# Mutating a nanobody against cation tolerance protein CutA

Target, CutA from unclassified Theionarchaea: MTCGSKEEADTIAKTLLEHRLIACANIFPVSSVYIWKGTVEESQEYSAFMKTEKGKVTSVIEEVKRLHSYEVPDIVEIPLGEGFEPFFQWISEVVQ

Starting nanobody (both chains are numbered sequentially): QVQLVETGGGLVQAGGSLRLSCAASGSISSLKLVGWFRQAPGKEREFVATIILKIGVTYYADSVKGRFTISRDNGKNMVYLQMHSLKPEDTAIYYCAAAHGAPRPGHIEYDYWGQGTQVTVSS

Computed backbone of the complex, before any changes:
Amino acid sequence: MTCGSKEEADTIAKTLLEHRLIACANIFPVSSVYIWKGTVEESQEYSAFMKTEKGKVTSVIEEVKRLHSYEVPDIVEIPLGEGFEPFFQWISEVVQ
Amino acid sequence: QVQLVETGGGLVQAGGSLRLSCAASGSISSLKLVGWFRQAPGKEREFVATIILKIGVTYYADSVKGRFTISRDNGKNMVYLQMHSLKPEDTAIYYCAAAHGAPRPGHIEYDYWGQGTQVTVSS
């Protein structure tokens, strides 16, 4: 998920945490480069990695769509492979 | 469609305060953003403030930070601009504008505009 400001990213992530839709979010600044009306533009944005379980993904997408200022926000799932099992267990416990 | 009506403009002395109101009506459920813009005579319209309706996150032009506060009342479909410490350079027609969302980062194209309300700050 990417937002135009840190405040937007923080507020959306905290709302998802309060609703138990995610276990945590990692928020970091990014430099975005894109085409706008035929020209290459650059802006500073904030991205978030949000950790949750597969059963929550649709609810996360719907809630971010509702809260986000962008008409078409970049909400994508990244399926995980193998990982540290106690961390996965913690995620599952938090989002219950 | 969406209709926006501004109220609360008027004449005020420098250092004074005013509160502008924007009433939204029509098909408003899909609006994501409401903002205030102003236009002084002979100048281009400039951004003042905006609010993300669902989460209450606000953005301000540097020239008004610390003096102006944008807020909303979801139950009344109202957005407010509270102005303090007004200066003669704040004299302008103030417009309320609304959008269904930003098409890209930093690019908010406002779809609906009010008629404007005059704010005049005397020295």

All structures and outcomes here were predicted by computation, and none was tested in the laboratory.

## Step 1: K54R

The mutation K54R left predicted binding about the same. In the nanobody's CDR2, Lys54 lay near the target's Arg66, another positive residue. Arginine added contact with Arg66 and Leu67 but kept the charge mismatch, while the binder's His107 lost touch with target Tyr34. The starting design remained the running best.

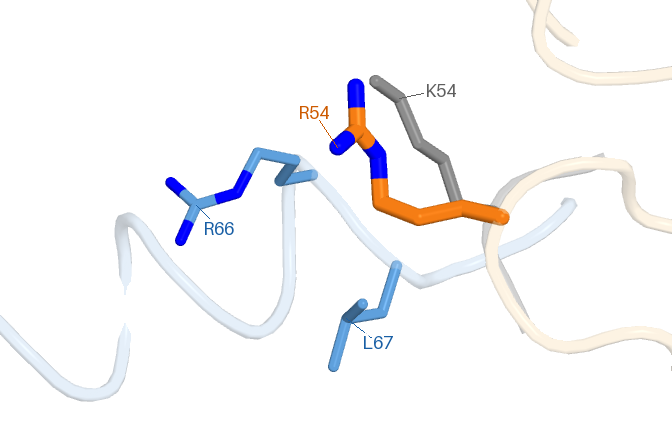
K54R beside target Arg66 and Leu67, with the old side chain gray, the new one orange and target residues blue. Only one of the repeated predictions is pictured each time, with dashes for its possible hydrogen bonds; the text follows the consensus of the predictions, so the two can differ.

## Step 2: I52N and P105G

The modelled grip of the variant carrying I52N and P105G tightened. In CDR2, Ile52 had rested against target Glu8 and Ser69, whereas asparagine hydrogen-bonded to the backbone of Leu67. In CDR3, Pro105 had leaned on target Tyr70, and glycine only grazed that ring, Tyr34 and Ser43. The new bond or a freer loop may have helped, but this step could not separate them. Both mutations were carried forward.

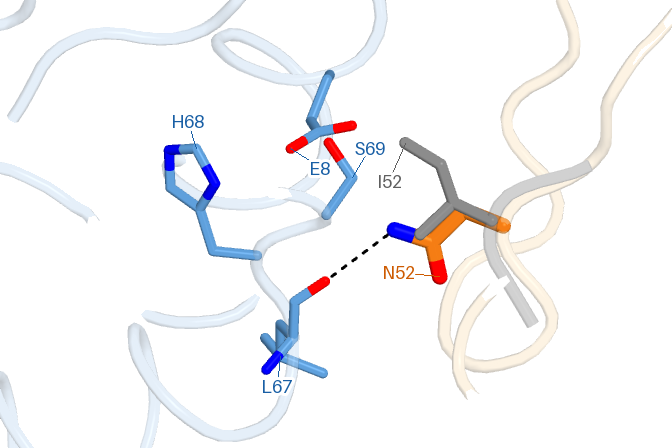
I52N with target Glu8, Leu67, His68 and Ser69.

## Step 3: K32R

When K32R was introduced into the running best, predicted binding declined. Lys32 in CDR1 had donated hydrogen bonds to the target backbone at Lys65 and His68, where a helix gives way to a loop. Arginine held only Lys65, which suggested that its broad, flat tip fitted there less well than lysine's compact amine. Lysine stayed.

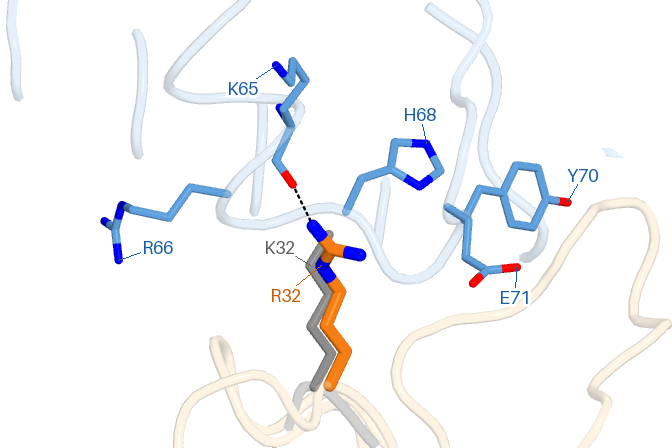
K32R near target Lys65, Arg66, His68 and Tyr70.

## Step 4: I55W

The mutation I55W was predicted to hurt binding severely. Ile55 in CDR2 had nestled against Glu8, Thr11 and Leu67 on the target's helices. With tryptophan, the complex could not be modelled reliably, so its contacts were unknown. The large ring was probably too bulky for this patch, and isoleucine was retained.

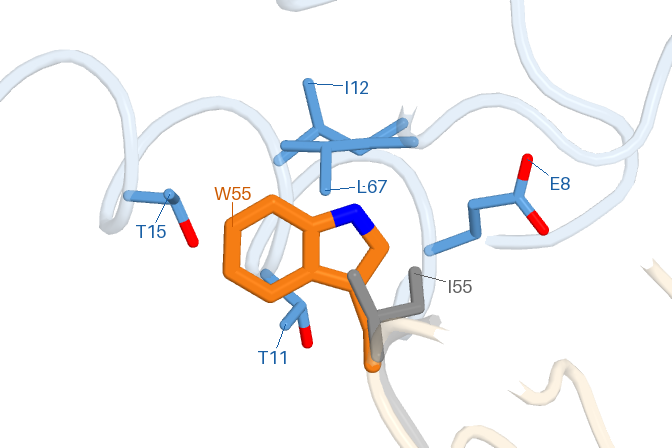
I55W laid onto the earlier design's pose, beside target Glu8, Thr11, Ile12 and Leu67.

## Step 5: R104L

The computed grip of the R104L variant loosened. In the running best, Arg104 of CDR3 lay against target Tyr70 and formed a salt bridge with Glu45 on a strand. Leucine, shorter and uncharged, lost both and merely brushed Tyr34. The missing charge pair was a likely cause, and the mutation was dropped.

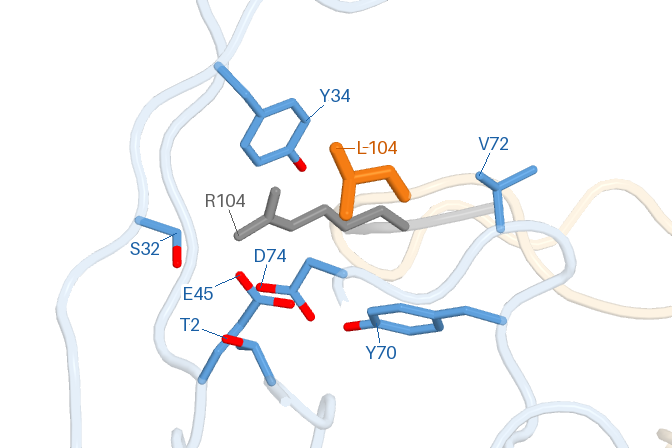
R104L among target Tyr34, Glu45, Tyr70 and Asp74.

## Step 6: R104Y

With R104Y in the running best, modelled binding declined. Tyrosine settled against target Tyr34 and Tyr70 but could not replace the salt bridge to Glu45. As in the leucine variant, the binder's His107 bonded to target Tyr34 instead of Glu41. Aromatic contact apparently did not make up for the lost charge, so Arg104 stayed.

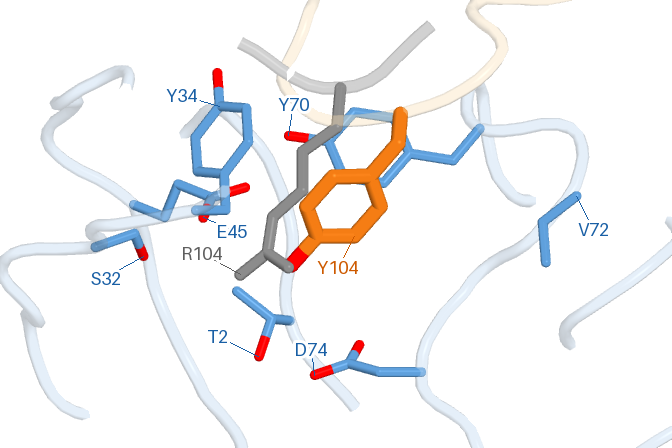
R104Y among target Tyr34, Glu45, Tyr70 and Asp74.

## Step 7: P103F

The mutation P103F was predicted to help binding. Pro103 in CDR3 had touched only the target's Trp36. Phenylalanine kept that contact and reached Glu71, while the neighbouring binder residue Arg104 gained a salt bridge to target Asp74. A broad aromatic ring plausibly covered the tryptophan and its surroundings better than proline had. This variant became the running best.

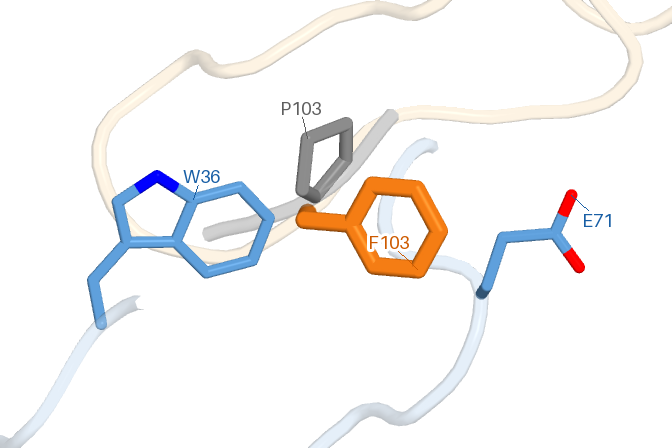
P103F beside target Trp36 and Glu71.

## Step 8: E109D

The predicted grip of the E109D variant tightened. Glu109 in CDR3 had formed a salt bridge with target Lys37, but the shorter aspartate made no lasting contact with the target. Elsewhere, the binder's Phe103 traded Glu71 for Tyr34, and Arg104 lost its bridge to Asp74. These contacts did not readily explain the gain, although the loop may have settled differently. The mutation was kept.

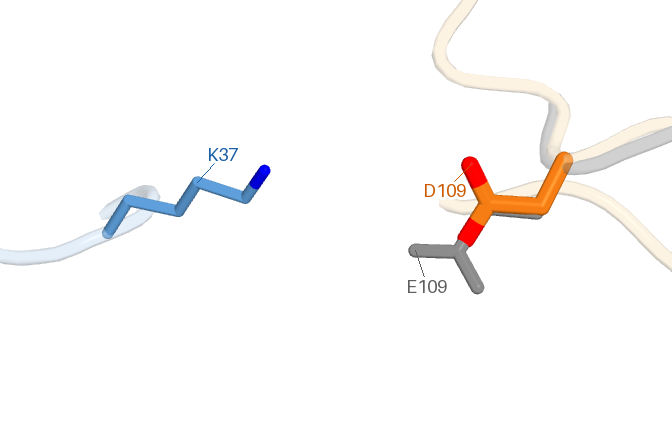
E109D with target Lys37.

## Step 9: R104E

When R104E entered the running best, computed binding fell sharply. The binder's Arg104 had lain along target Tyr34 and Tyr70 while pairing with Glu45. Glutamate still touched Tyr34 but put a negative charge beside Glu45. Turning attraction into repulsion would explain why it fared worse than the neutral replacements had. It was discarded.

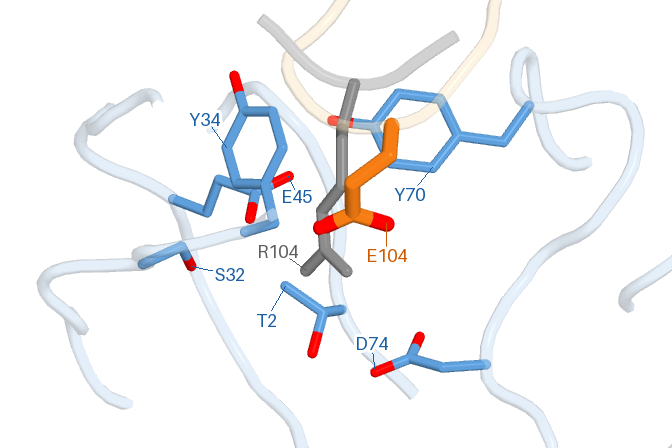
R104E among target Tyr34, Glu45, Tyr70 and Asp74.

## Step 10: N52R

The mutation N52R was predicted to hurt binding. The binder's Asn52 had hydrogen-bonded to the backbone of target Leu67, whereas arginine only rested against Ser69. Although arginine can also donate hydrogen bonds, it was probably too long to place a donor where asparagine had. Asn52 remained.

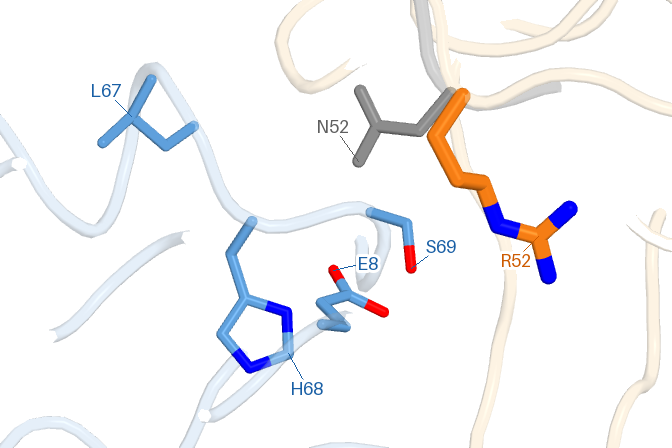
N52R with target Glu8, Leu67, His68 and Ser69.

## Step 11: N52L

The modelled grip of the N52L variant loosened. Leucine touched target Glu8 and Ser69, as the original isoleucine had, but could not bond to the Leu67 backbone. Nearby, the binder's Lys54 lost contact with Leu67, and Ile55 with Glu8. Because leucine is close to asparagine in size, the result pointed to the value of the polar amide. The running best was unchanged.

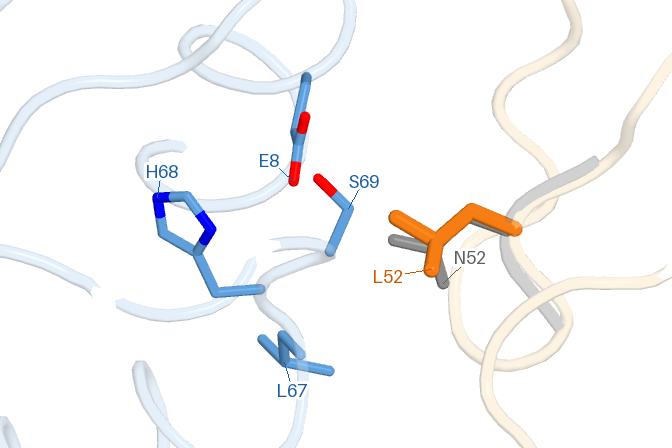
N52L with target Glu8, Leu67, His68 and Ser69.

## Step 12: A102F

Once A102F was introduced into the running best, predicted binding declined steeply. Ala102 in CDR3 had formed backbone-to-backbone hydrogen bonds with Ser69 and Glu71 in a target loop. Phenylalanine preserved them and added contact with Ser69 and Tyr70, while the binder's Phe103 slipped from Tyr34 to Glu71. The contacts alone did not account for so large a loss, though crowding between the closely paired backbones was possible. Alanine stayed.

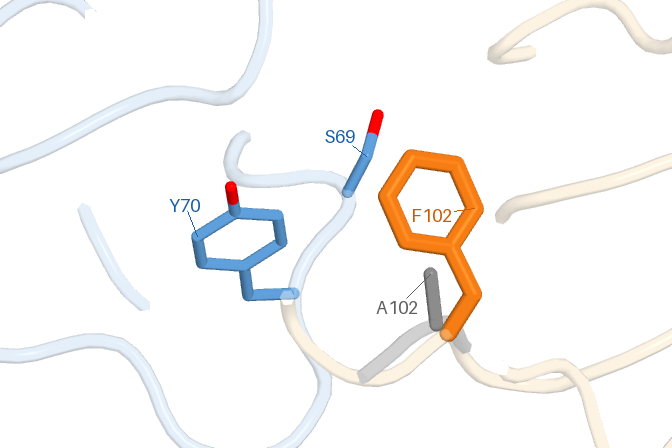
A102F beside target Ser69 and Tyr70.

## Step 13: N52I and F103P

Together, N52I and F103P were predicted to hurt binding badly. Both restored starting residues of the binder. Ile52 gave up the hydrogen bond to target Leu67 for contact with Glu8 and Ser69, and Pro103 kept Trp36 but lost Tyr34. The damage could not be divided between them, although it agreed with the earlier single mutations at both positions. Neither was adopted.

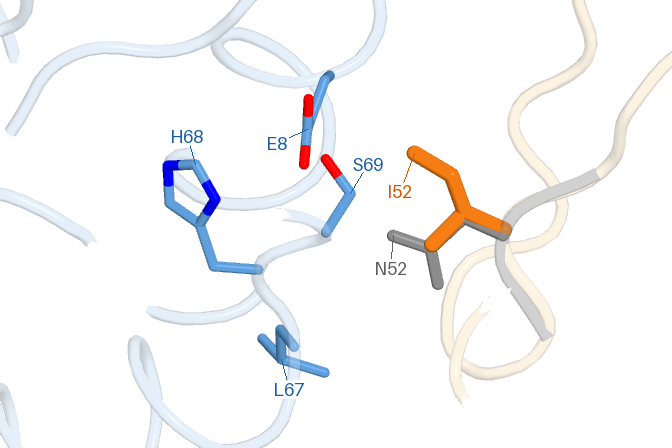
N52I with target Glu8, Leu67, His68 and Ser69.

## Step 14: K32L

The computed grip of the K32L variant loosened greatly. Leucine lay against target Ser69 but had no donor for the backbone at Lys65 and His68. Arginine had kept part of this bonding and had cost less, so these hydrogen bonds appeared to be an important anchor for CDR1. Lys32 was retained.

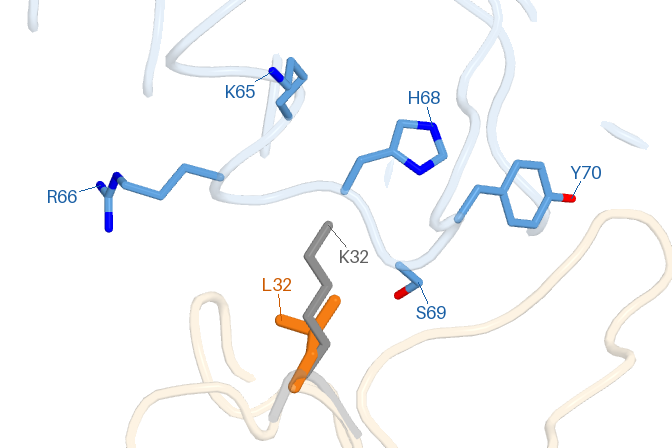
K32L near target Lys65, His68, Ser69 and Tyr70.

## Step 15: F103V

When F103V was placed in the running best, modelled binding dropped markedly. The binder's Phe103 had spanned target Tyr34 and Trp36, but valine, like proline before it, reached only Trp36. With no other contacts changing, a small hydrophobic side chain seemed unable to cover this aromatic patch. Phenylalanine stayed.

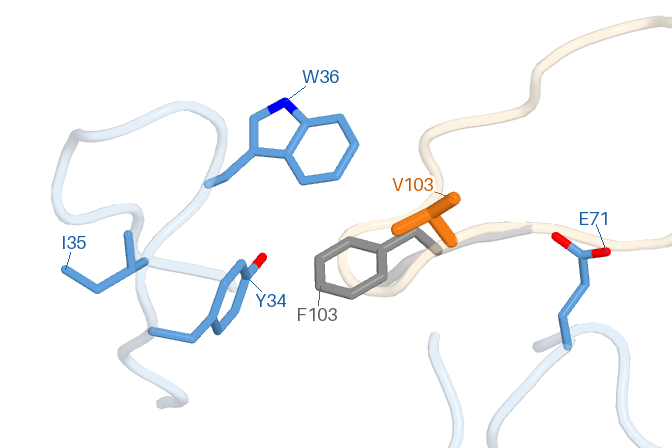
F103V beside target Tyr34, Trp36 and Glu71.

## Step 16: I55F and A102Y

The pair I55F and A102Y was predicted to hurt binding severely. The binder's Ile55 had fitted against target Glu8, Thr11, Ile12 and Leu67, and Ala102 had paired with the backbone of Ser69 and Glu71. No dependable arrangement of the complex emerged for the variant. Aromatic rings had already fared poorly at each position, so either mutation, or both, could have been responsible. The pair was set aside.

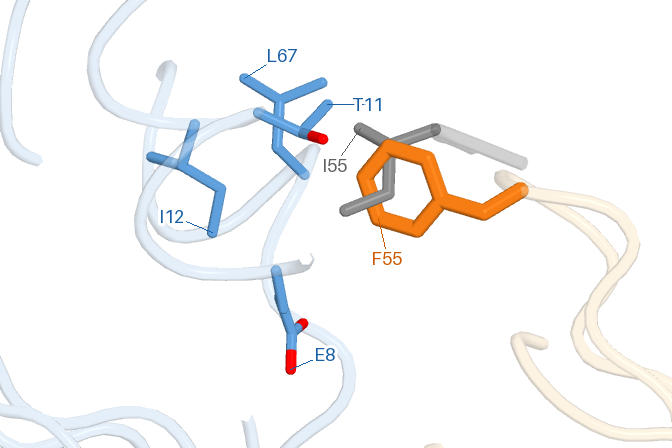
I55F beside target Glu8, Thr11, Ile12 and Leu67.

## What the predictions favor

The best design overall was the one from step 8, carrying I52N, P103F, P105G and E109D. It was predicted to bind far better than the starting nanobody, and its interface was modelled with confidence.

Final sequence: QVQLVETGGGLVQAGGSLRLSCAASGSISSLKLVGWFRQAPGKEREFVATINLKIGVTYYADSVKGRFTISRDNGKNMVYLQMHSLKPEDTAIYYCAAAHGAFRGGHIDYDYWGQGTQVTVSS

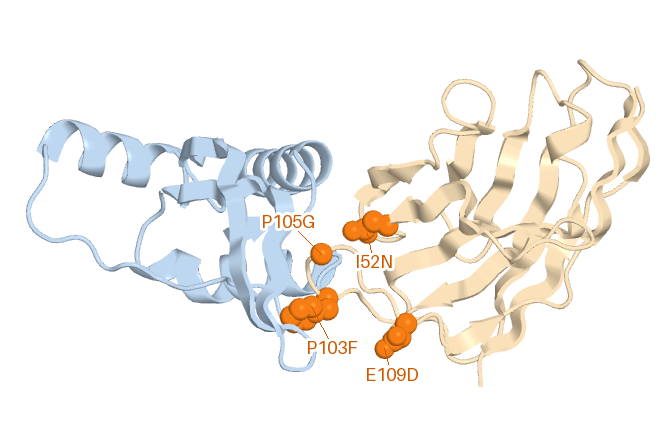
The whole final complex, with the target pale blue, the binder pale orange and the side chains that differ from the start shown as orange spheres.

Around the target's helix end and adjoining loop, the predictions favored precise hydrogen bonds to the backbone. The binder needed lysine at position 32 for Lys65 and His68, asparagine at 52 for Leu67, and a small alanine at 102, whose own backbone paired with Ser69 and Glu71. On the helical surface around Glu8, Thr11 and Ile12, they favored the compact, branched Ile55, accompanied by the unmutated Val57. Position 54 accepted lysine or arginine about equally.

On the target's strands, the predictions favored an aromatic ring at binder position 103 to span Tyr34 and Trp36, and a long, positive side chain at 104 to pair with Glu45. The binder's His107, also unmutated, met target Trp36 and Glu41. Aspartate was preferred to glutamate at 109 despite the loss of a salt bridge, while Gly105 was never assessed alone.

The changes to avoid, according to the predictions, were bulky rings at 55 or 102, hydrophobic or longer replacements at 32 or 52, small side chains at 103, and neutral or especially acidic residues at 104.